User: The target is a HupH hydrogenase expression protein C-terminal domain-containing protein from Chromatiaceae, possibly just one domain of it: MTSLSDIPVLAPRGEPLPGESPVVSAVLNQVMELLAQFLASGTAAALDLRRVPRMDAATYQQLKDALSTGEVTATVAADVRVEISETQYPGVWWVTHRNERGDIVTELIEVTEVPAILKSHVADMRAGLQRLEQALALPSSREGTPAPA

The starting design is a 74-residue minibinder: GFVLPDGEVIRASLAREGDTVYVLAFINPDYEYYVDENGNIDEEELRSKLREAVKKEYPDYKSFDIDFVEYYEQ

Predicted starting complex, target first:
Amino acid sequence: MTSLSDIPVLAPRGEPLPGESPVVSAVLNQVMELLAQFLASGTAAALDLRRVPRMDAATYQQLKDALSTGEVTATVAADVRVEISETQYPGVWWVTHRNERGDIVTELIEVTEVPAILKSHVADMRAGLQRLEQALALPSSREGTPAPA
Amino acid sequence: GFVLPDGEVIRASLAREGDTVYVLAFINPDYEYYVDENGNIDEEELRSKLREAVKKEYPDYKSFDIDFVEYYEQ
């Protein structure tokens, strides 16, 4: 005979699972709400994990384990290194900014199709175009565009 | 979300443990909630109003632990 303890029980609203930090439950509920908001309106959002109160090492690890990993990772290598990992929930991203010493200076959960830092800015794209135009002009720079000096 | 006494809505998540209600309220710093004399968000006023709302919902609890987490829309 199957005991009632073998049957999944829907947790009461607002109560964390046994052993789960209330902070983890709260963050996961907010992530769910932000994902629902994105699906309804297209509004992207990010949570600042560095400002979550009572985020001790065990709570941090519990949250990280709960979100787990998905299929996509990316790295932006600049003065600040940014590590991006999709969680097991598509559209929910764990984003870590590290300084040159390797210290975490910002850590976010970003809810969006593609994290904003991965999008090229128009100003950077213009600079890239200028570099490409100059590279192509080296064999012959006679296309009627005067080169300054 | 909770409706504050002034009718404004704030997103919050609750957890209950022992005699305490833990409230994690999610604020967007670009929104105006309650402002102090310098025009900054008055977190103490916001905490007080949120505690009032949560107390009404959970009158049998002894303690209410209100904290804020920032979020940003893009």

Where does it sit on the target?

Expert: Its strands lie against a largely nonpolar patch formed by target Pro22, Ala26, Leu47, Val52 and Pro53, bordered by Gln30, Gln37, Arg51 and Arg54. The binder's tail makes backbone hydrogen bonds with target Ala44, Ala46 and Asp48. All structures and binding changes here are computed, not measured. Each candidate carries binder mutations and is compared with the baseline, the best design so far.

User: What does Leu14 to Tyr do?

Expert: Leu14, on binder strand 3, has no steady target contact. The mutation is predicted to be neutral, so the starting design remains the baseline. The tyrosine only grazes target Arg13 and Gly14, probably too lightly to matter. Elsewhere, binder Glu17 gains contact with target Pro22, while binder Glu70 loses its backbone bond to target Asp48.

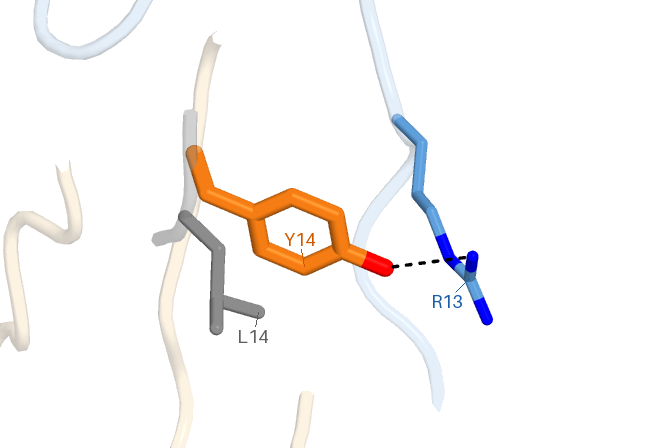
Leu14 to Tyr near target Arg13, with the old side chain gray, the new one orange and target residues blue. Here and below, any dashes link polar atoms that lie close in one sampled model; some don't hold up in repeat predictions, and the text doesn't count them.

User: What about Leu24 to Lys with Gln74 to Ala?

Expert: Leu24, on strand 4, rests against target Ala26 and Pro53, while Gln74, in the tail, touches target Ala44 and pairs with its backbone. This candidate is a poorer predicted binder and is dropped. It has no reliable modelled placement. A charged lysine in a nonpolar patch is a plausible cause, but the two mutations' effects cannot be separated.

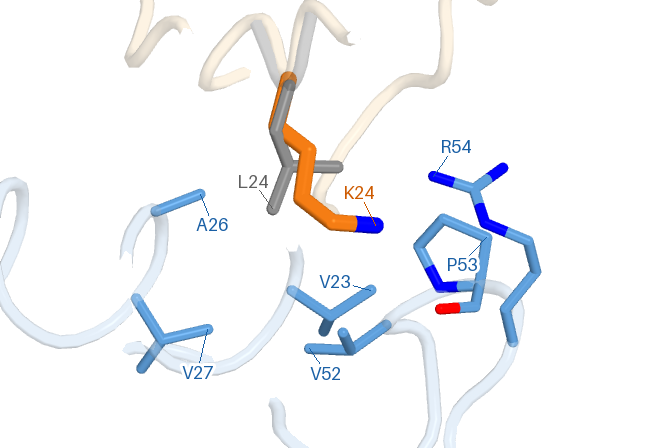
Leu24 to Lys, overlaid on the earlier pose, among target Val23, Ala26, Val27, Val52 and Pro53.

User: And Ala15 to Glu?

Expert: Ala15, on strand 3, touches target Pro22. Computed binding stays about level, and alanine remains. The binder shifts, but glutamate still meets Pro22, suggesting room for a longer side chain without any reward for it.

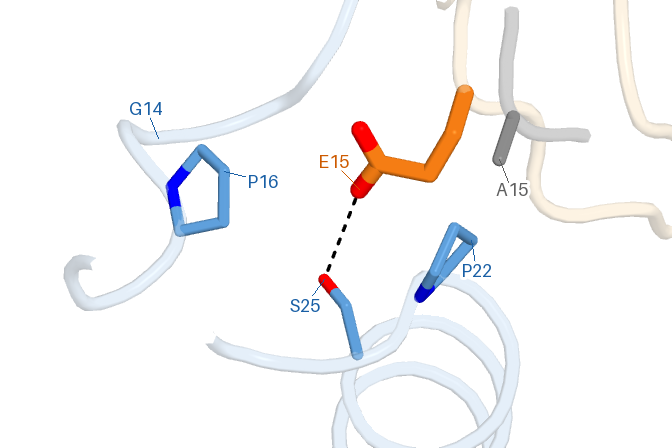
Ala15 to Glu with target Gly14, Pro16, Pro22 and Ser25.

User: How does Asp67 to Ala with Val69 to Ile fare?

Expert: Both sit on strand 5. Asp67 touches target Pro53 and forms a salt bridge with target Arg54, while Val69 meets target Val52. The pair is predicted to be neutral and is not kept. Alanine and isoleucine preserve the respective nonpolar contacts, so the lost salt bridge seems dispensable, unless isoleucine compensates for it.

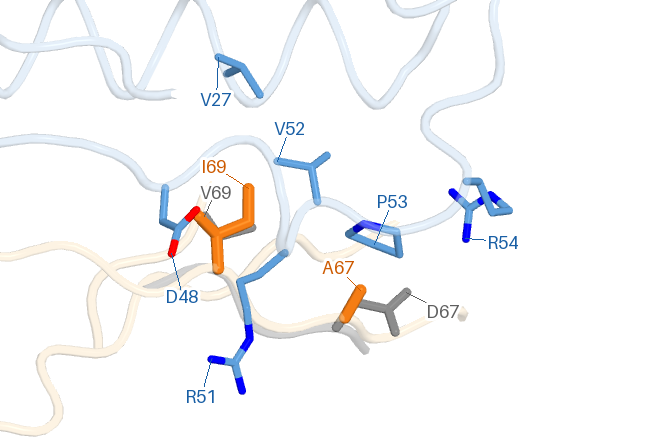
Asp67 to Ala and Val69 to Ile beside target Val52, Pro53 and Arg54.

User: What happens with Phe68 to Ile?

Expert: Phe68, on strand 5, only brushes target Arg51 and Pro53. The modelled interaction is about as strong as before, leaving the baseline unchanged. Isoleucine skims Arg51, the binder shifts, and its Glu70 loses the backbone bond to target Asp48. This side chain probably contributes little to the interface.

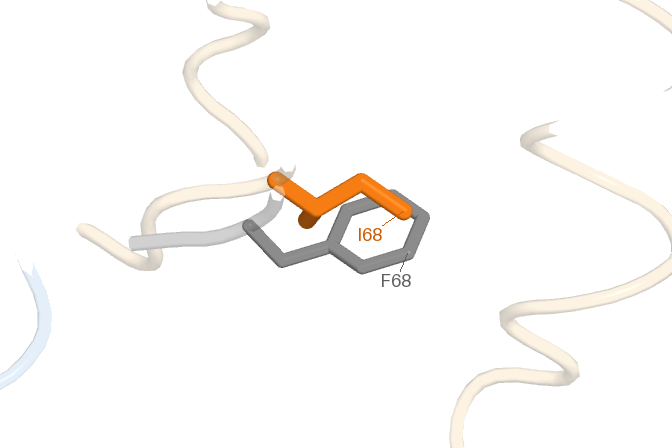
Phe68 to Ile, with no target residue near enough to show.

User: And Asp67 to Ile with Glu73 to Val?

Expert: Asp67 contacts target Pro53 and Arg54, and Glu73, in the tail, lies against target Thr43. Together the mutations are predicted to impair binding, and neither is kept. No dependable pose emerges, so contacts cannot explain the result. Losing the salt bridge seems an insufficient reason, since the Ala67 candidate lacks it too.

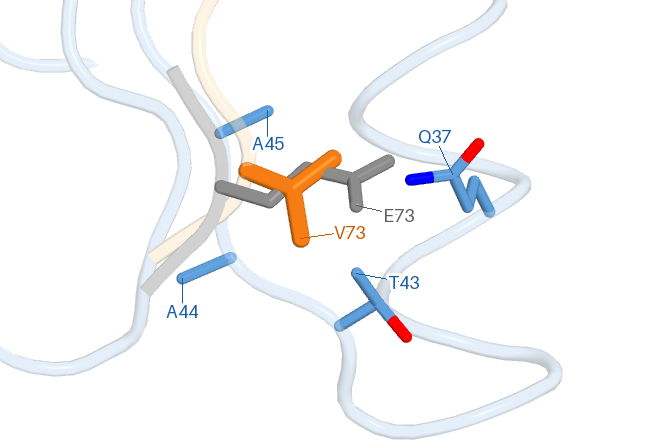
Glu73 to Val with target Gln37, Thr43, Ala44 and Ala45.

User: What does Glu70 to Asp do?

Expert: Glu70, on strand 5, lies against target Arg51 and forms a salt bridge with it. It also pairs with the backbone of target Asp48, close to that residue's like charge. Computed binding is essentially unchanged, so glutamate stays. In a shifted pose, aspartate keeps the Arg51 contacts but loses both the backbone bond and the repulsion, which may offset each other.

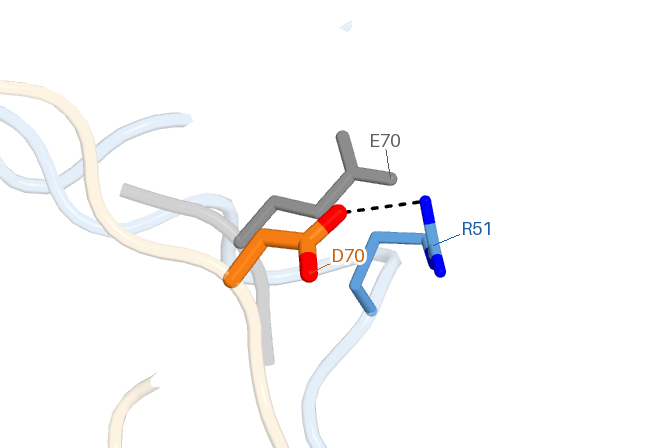
Glu70 to Asp beside target Arg51.

User: And Glu70 to Gln?

Expert: This removes the charge that faces target Arg51 and Asp48. It is predicted to be neutral, and the baseline holds. The binder shifts, with glutamine keeping the backbone bond and the contact with Arg51. Attraction and repulsion disappear together, so the charge may offer little net benefit.

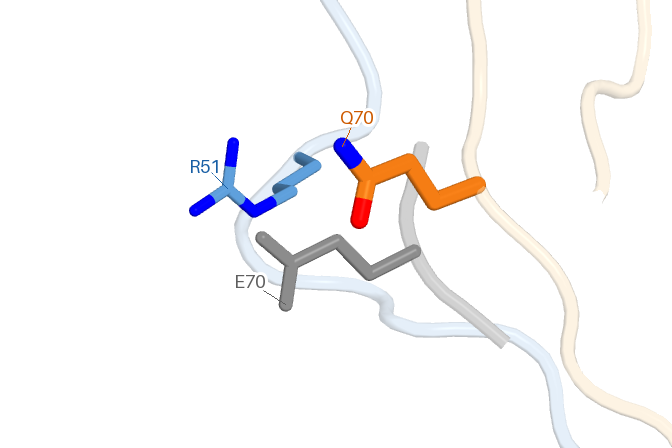
Glu70 to Gln beside target Arg51.

User: What about Asp65 to Ser?

Expert: Asp65, on strand 5, forms a salt bridge with target Arg54. The mutation is predicted to improve binding and enters the baseline. Serine hardly reaches Arg54, while binder Arg11 gains a hydrogen bond to target Gln30. With binder Asp67 nearby, a second acid may be redundant and costly to strip of water, though the contacts do not settle this.

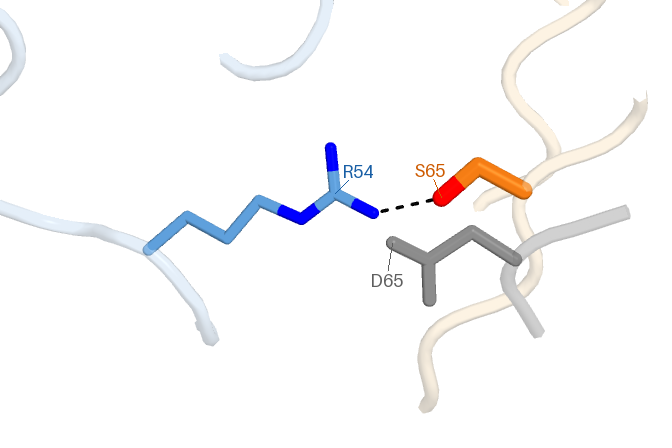
Asp65 to Ser beside target Arg54.

User: How does Leu14 to Pro fare?

Expert: In this baseline, Leu14 just brushes target Asn29. Computed binding goes up sharply, and Pro14 is carried forward with Ser65. Proline only grazes target Pro12 and Gly14, but the binder repositions, its Val69 reaching target Leu47 and its Arg11 losing the bond to target Gln30. Proline restricts the backbone, so it may shape the strand for a better overall fit.

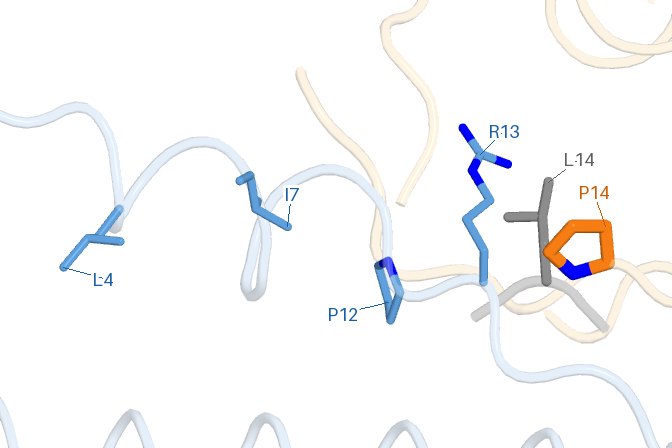
Leu14 to Pro with target Leu4, Ile7, Pro12 and Arg13.

User: And Pro14 to His?

Expert: Pro14 has only those light contacts with target Pro12 and Gly14. The modelled interaction gets much weaker, so proline stays. Histidine skims Gly14. Although binder Glu70 gains contacts, binder Glu17 loses a salt bridge to target Arg54, and binder Tyr22 parts from target Val23 and Arg54. This suggests that position 14 acts by arranging other residues.

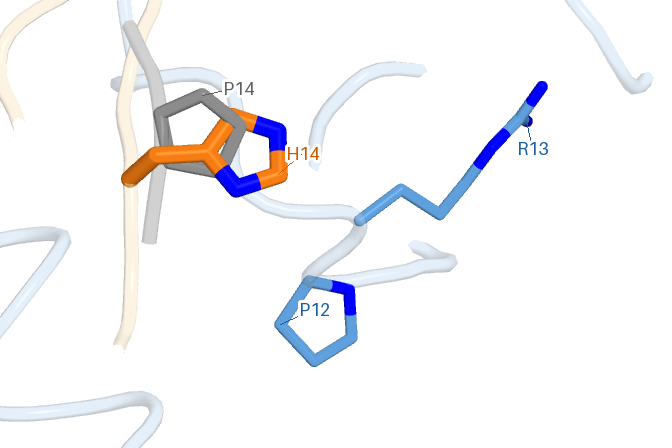
Pro14 to His near target Pro12 and Arg13.

User: What does Tyr22 to Phe do?

Expert: Tyr22, on strand 4, lies against target Pro22, Val23 and Arg54. Removing its hydroxyl is predicted to be deleterious, and tyrosine is retained. Phenylalanine keeps the same partners, though binder Val69 loses contact with target Arg51. The hydroxyl may suit this partly polar edge, but the contacts offer no clear explanation.

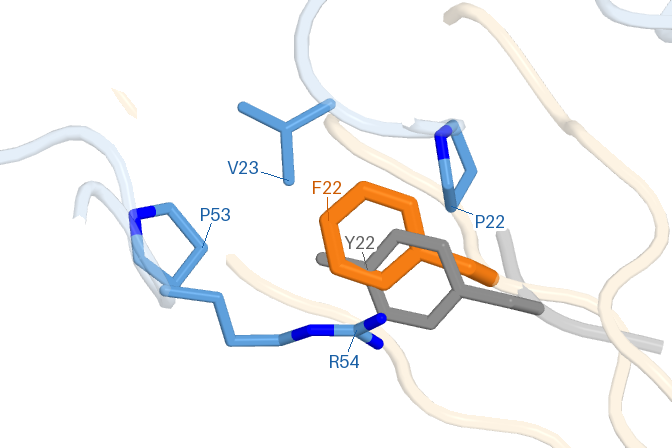
Tyr22 to Phe among target Pro22, Val23, Pro53 and Arg54.

User: And Phe26 to Tyr?

Expert: Phe26, also on strand 4, nestles against target Ala26, Gln30 and Leu47. This candidate is a far poorer predicted binder and is set aside. Tyrosine hydrogen bonds to the backbone of target Ala26 and still touches the other two, while binder Tyr71 loses target Leu34. The new bond probably fails to repay the cost of fitting a hydroxyl into a snug, mostly nonpolar pocket.

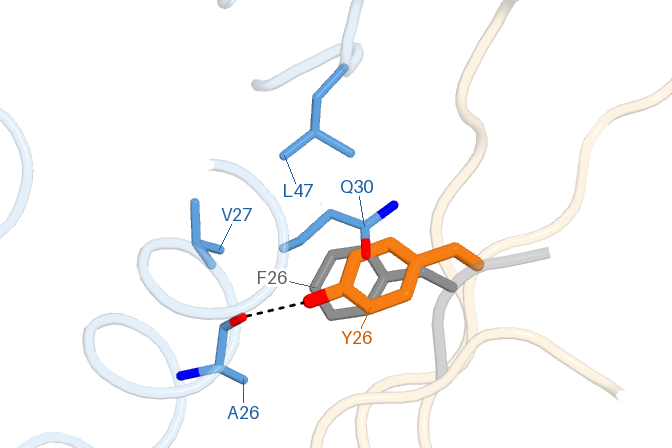
Phe26 to Tyr among target Ala26, Val27, Gln30 and Leu47.

User: What about Arg11 to Tyr with Val69 to Ser?

Expert: Arg11, in a loop, touches target Gln30, forms a salt bridge with Glu33 and hydrogen bonds to Gln37. Val69 contacts target Leu47, Arg51 and Val52. The modelled interaction gets stronger, and both mutations join the baseline. Tyr11 rests against target Glu33, while Ser69 keeps target Val52 and hydrogen bonds to the backbone of Arg51. Binder Leu24 replaces Tyr22 against target Val23, and binder Tyr58 gains a hydrogen bond to target Glu15. These adjustments may help, but this candidate alone cannot credit either mutation.

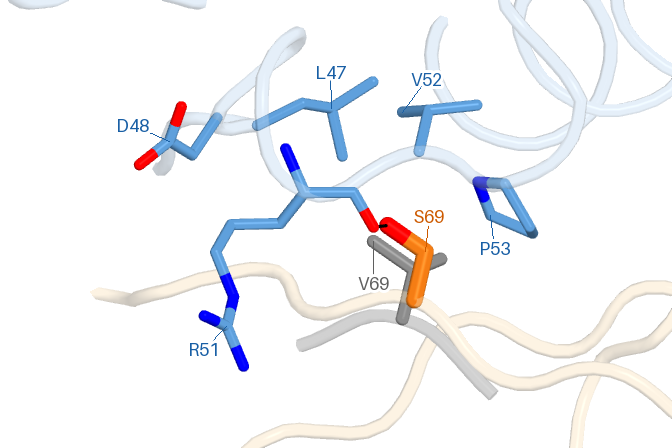
Val69 to Ser with target Leu47, Asp48, Arg51, Val52 and Pro53.

User: What happens with Tyr58 to Asp?

Expert: Tyr58 makes that hydrogen bond to target Glu15 from a loop. Computed binding goes down steeply, so tyrosine stays. Aspartate finds no lasting contact, and binder Arg16 loses its salt bridge to Glu15, although binder Gln74 gains a hydrogen bond to target Glu110. Aspartate is probably too short to reach Glu15 and may also repel it.

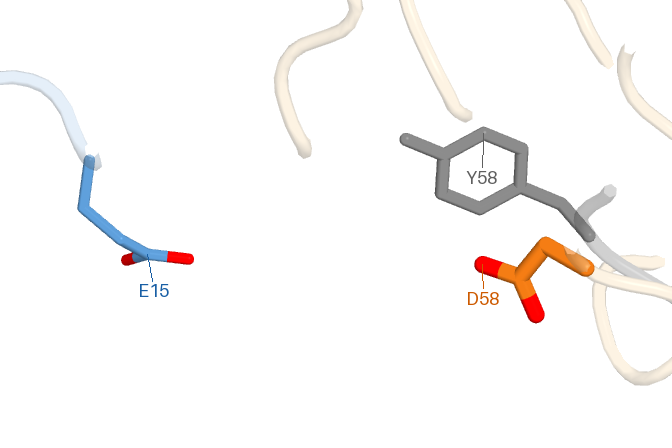
Tyr58 to Asp near target Glu15.

User: And Glu73 to Tyr?

Expert: Glu73 now hydrogen bonds to target Gln37 as well as touching Thr43. The mutation is predicted to be neutral and is not adopted. Tyrosine gives up the hydrogen bond and lies against target Thr43 and Ala45, plausibly an even trade of polar contact for packing.

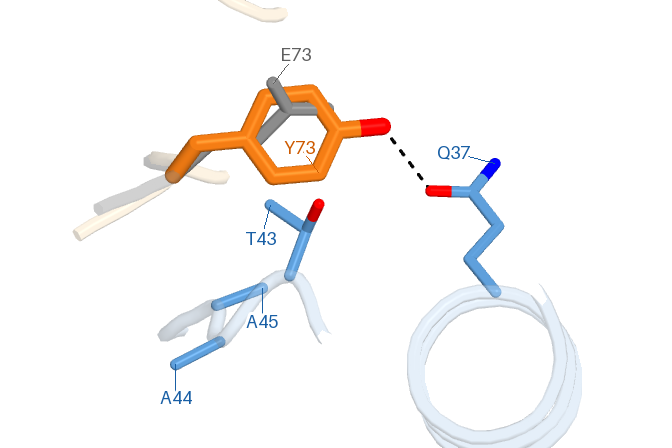
Glu73 to Tyr with target Gln37, Thr43, Ala44 and Ala45.

User: How does Pro14 to Leu with Glu73 to Asp fare?

Expert: Pro14 now skims target Gly14, Glu15 and Pro16, while Glu73 contacts target Gln37 and Thr43. The pair is predicted to impair binding, so the baseline stands. Leucine grazes target Pro8, and aspartate keeps Thr43 but loses Gln37. Binder Tyr22 and Tyr58 lose target Pro22 and Glu15 respectively, although the tail gains packing. Losing proline would fit the earlier results as a cause, but the shorter acid may contribute.

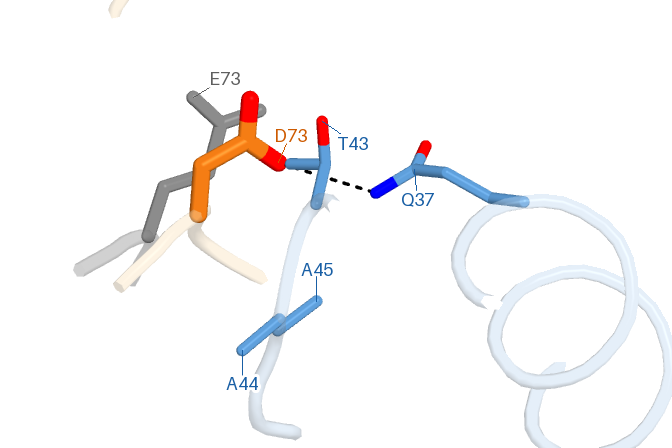
Glu73 to Asp with target Gln37, Thr43, Ala44 and Ala45.

User: What does Ser69 to Val do?

Expert: Ser69 bonds to the backbone of target Arg51 and touches Val52. Restoring valine leaves computed binding about the same, and serine stays. Valine contacts target Val52 and Pro53. The binder's first residues reach target Arg13, while its Ser13 and Glu70 lose polar links to target Asn29 and Arg51. Since reversing this mutation costs little, Tyr11 is the likelier source of the earlier joint gain.

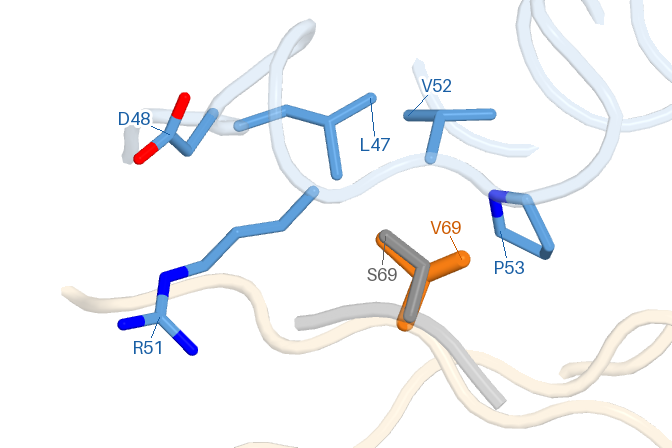
Ser69 to Val with target Leu47, Asp48, Arg51, Val52 and Pro53.

User: And Tyr71 to Glu?

Expert: Tyr71, in the tail, leans on target Leu34. The mutation is predicted to be strongly deleterious and is dropped. Glutamate touches target Leu34 and Leu47 and hydrogen bonds to Gln30. Some contacts form elsewhere, but binder Ser13, Ala15 and Leu24 lose target Asn29, Pro16 and Val23 respectively. Placing a charge against leucines probably costs more than the hydrogen bond returns.

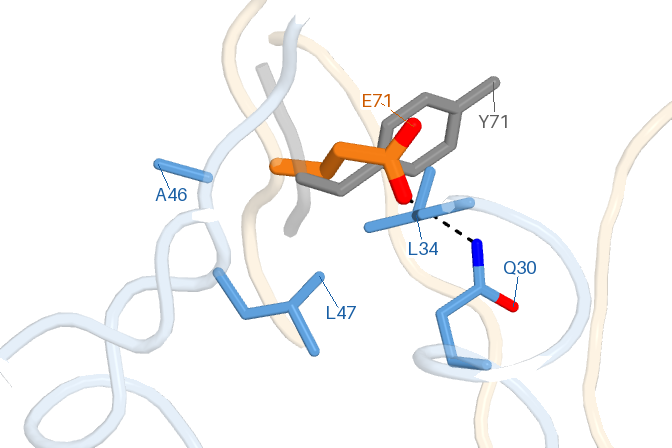
Tyr71 to Glu among target Gln30, Leu34, Ala46 and Leu47.

User: Which design comes out best overall?

Expert: The one combining Arg11 to Tyr, Leu14 to Pro, Asp65 to Ser and Val69 to Ser. It is a far better predicted binder than the start, with a confidently modelled interface.

Its sequence is: GFVLPDGEVIYASPAREGDTVYVLAFINPDYEYYVDENGNIDEEELRSKLREAVKKEYPDYKSFSIDFSEYYEQ

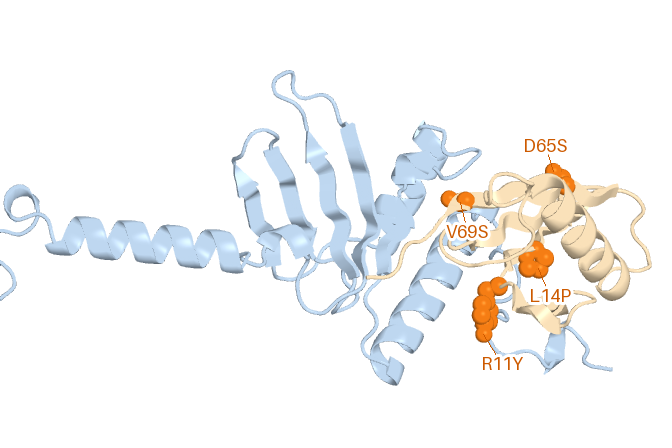
The whole final complex, with the target pale blue, the binder pale orange and side chains that differ from the start as orange spheres.

User: What does this target want from a binder?

Expert: The predictions favor a nonpolar center, with binder Leu24 against target Val23, Ala26 and Pro53, binder Phe26 against target Val27, Leu47 and Val52, and binder Tyr71 on target Leu34. Around it, they favor tyrosine at binder position 22, Tyr58 and Arg16 facing target Glu15, and probably tyrosine at 11. Proline at 14 brings the largest predicted gain, apparently through backbone shape, and serine is preferred to aspartate at 65. The tail pairs with the backbone of target Ala44 and Ala46.

Binder positions 15, 68, 69 and 70 tolerate the substitutions tried, and 73 accepts tyrosine. The predictions disfavor a hydroxyl on Phe26, acids at 58 or 71, replacing Pro14, and possibly a charge at 24. An added hydrogen bond or salt bridge seems worth less here than keeping polar groups out of the nonpolar center.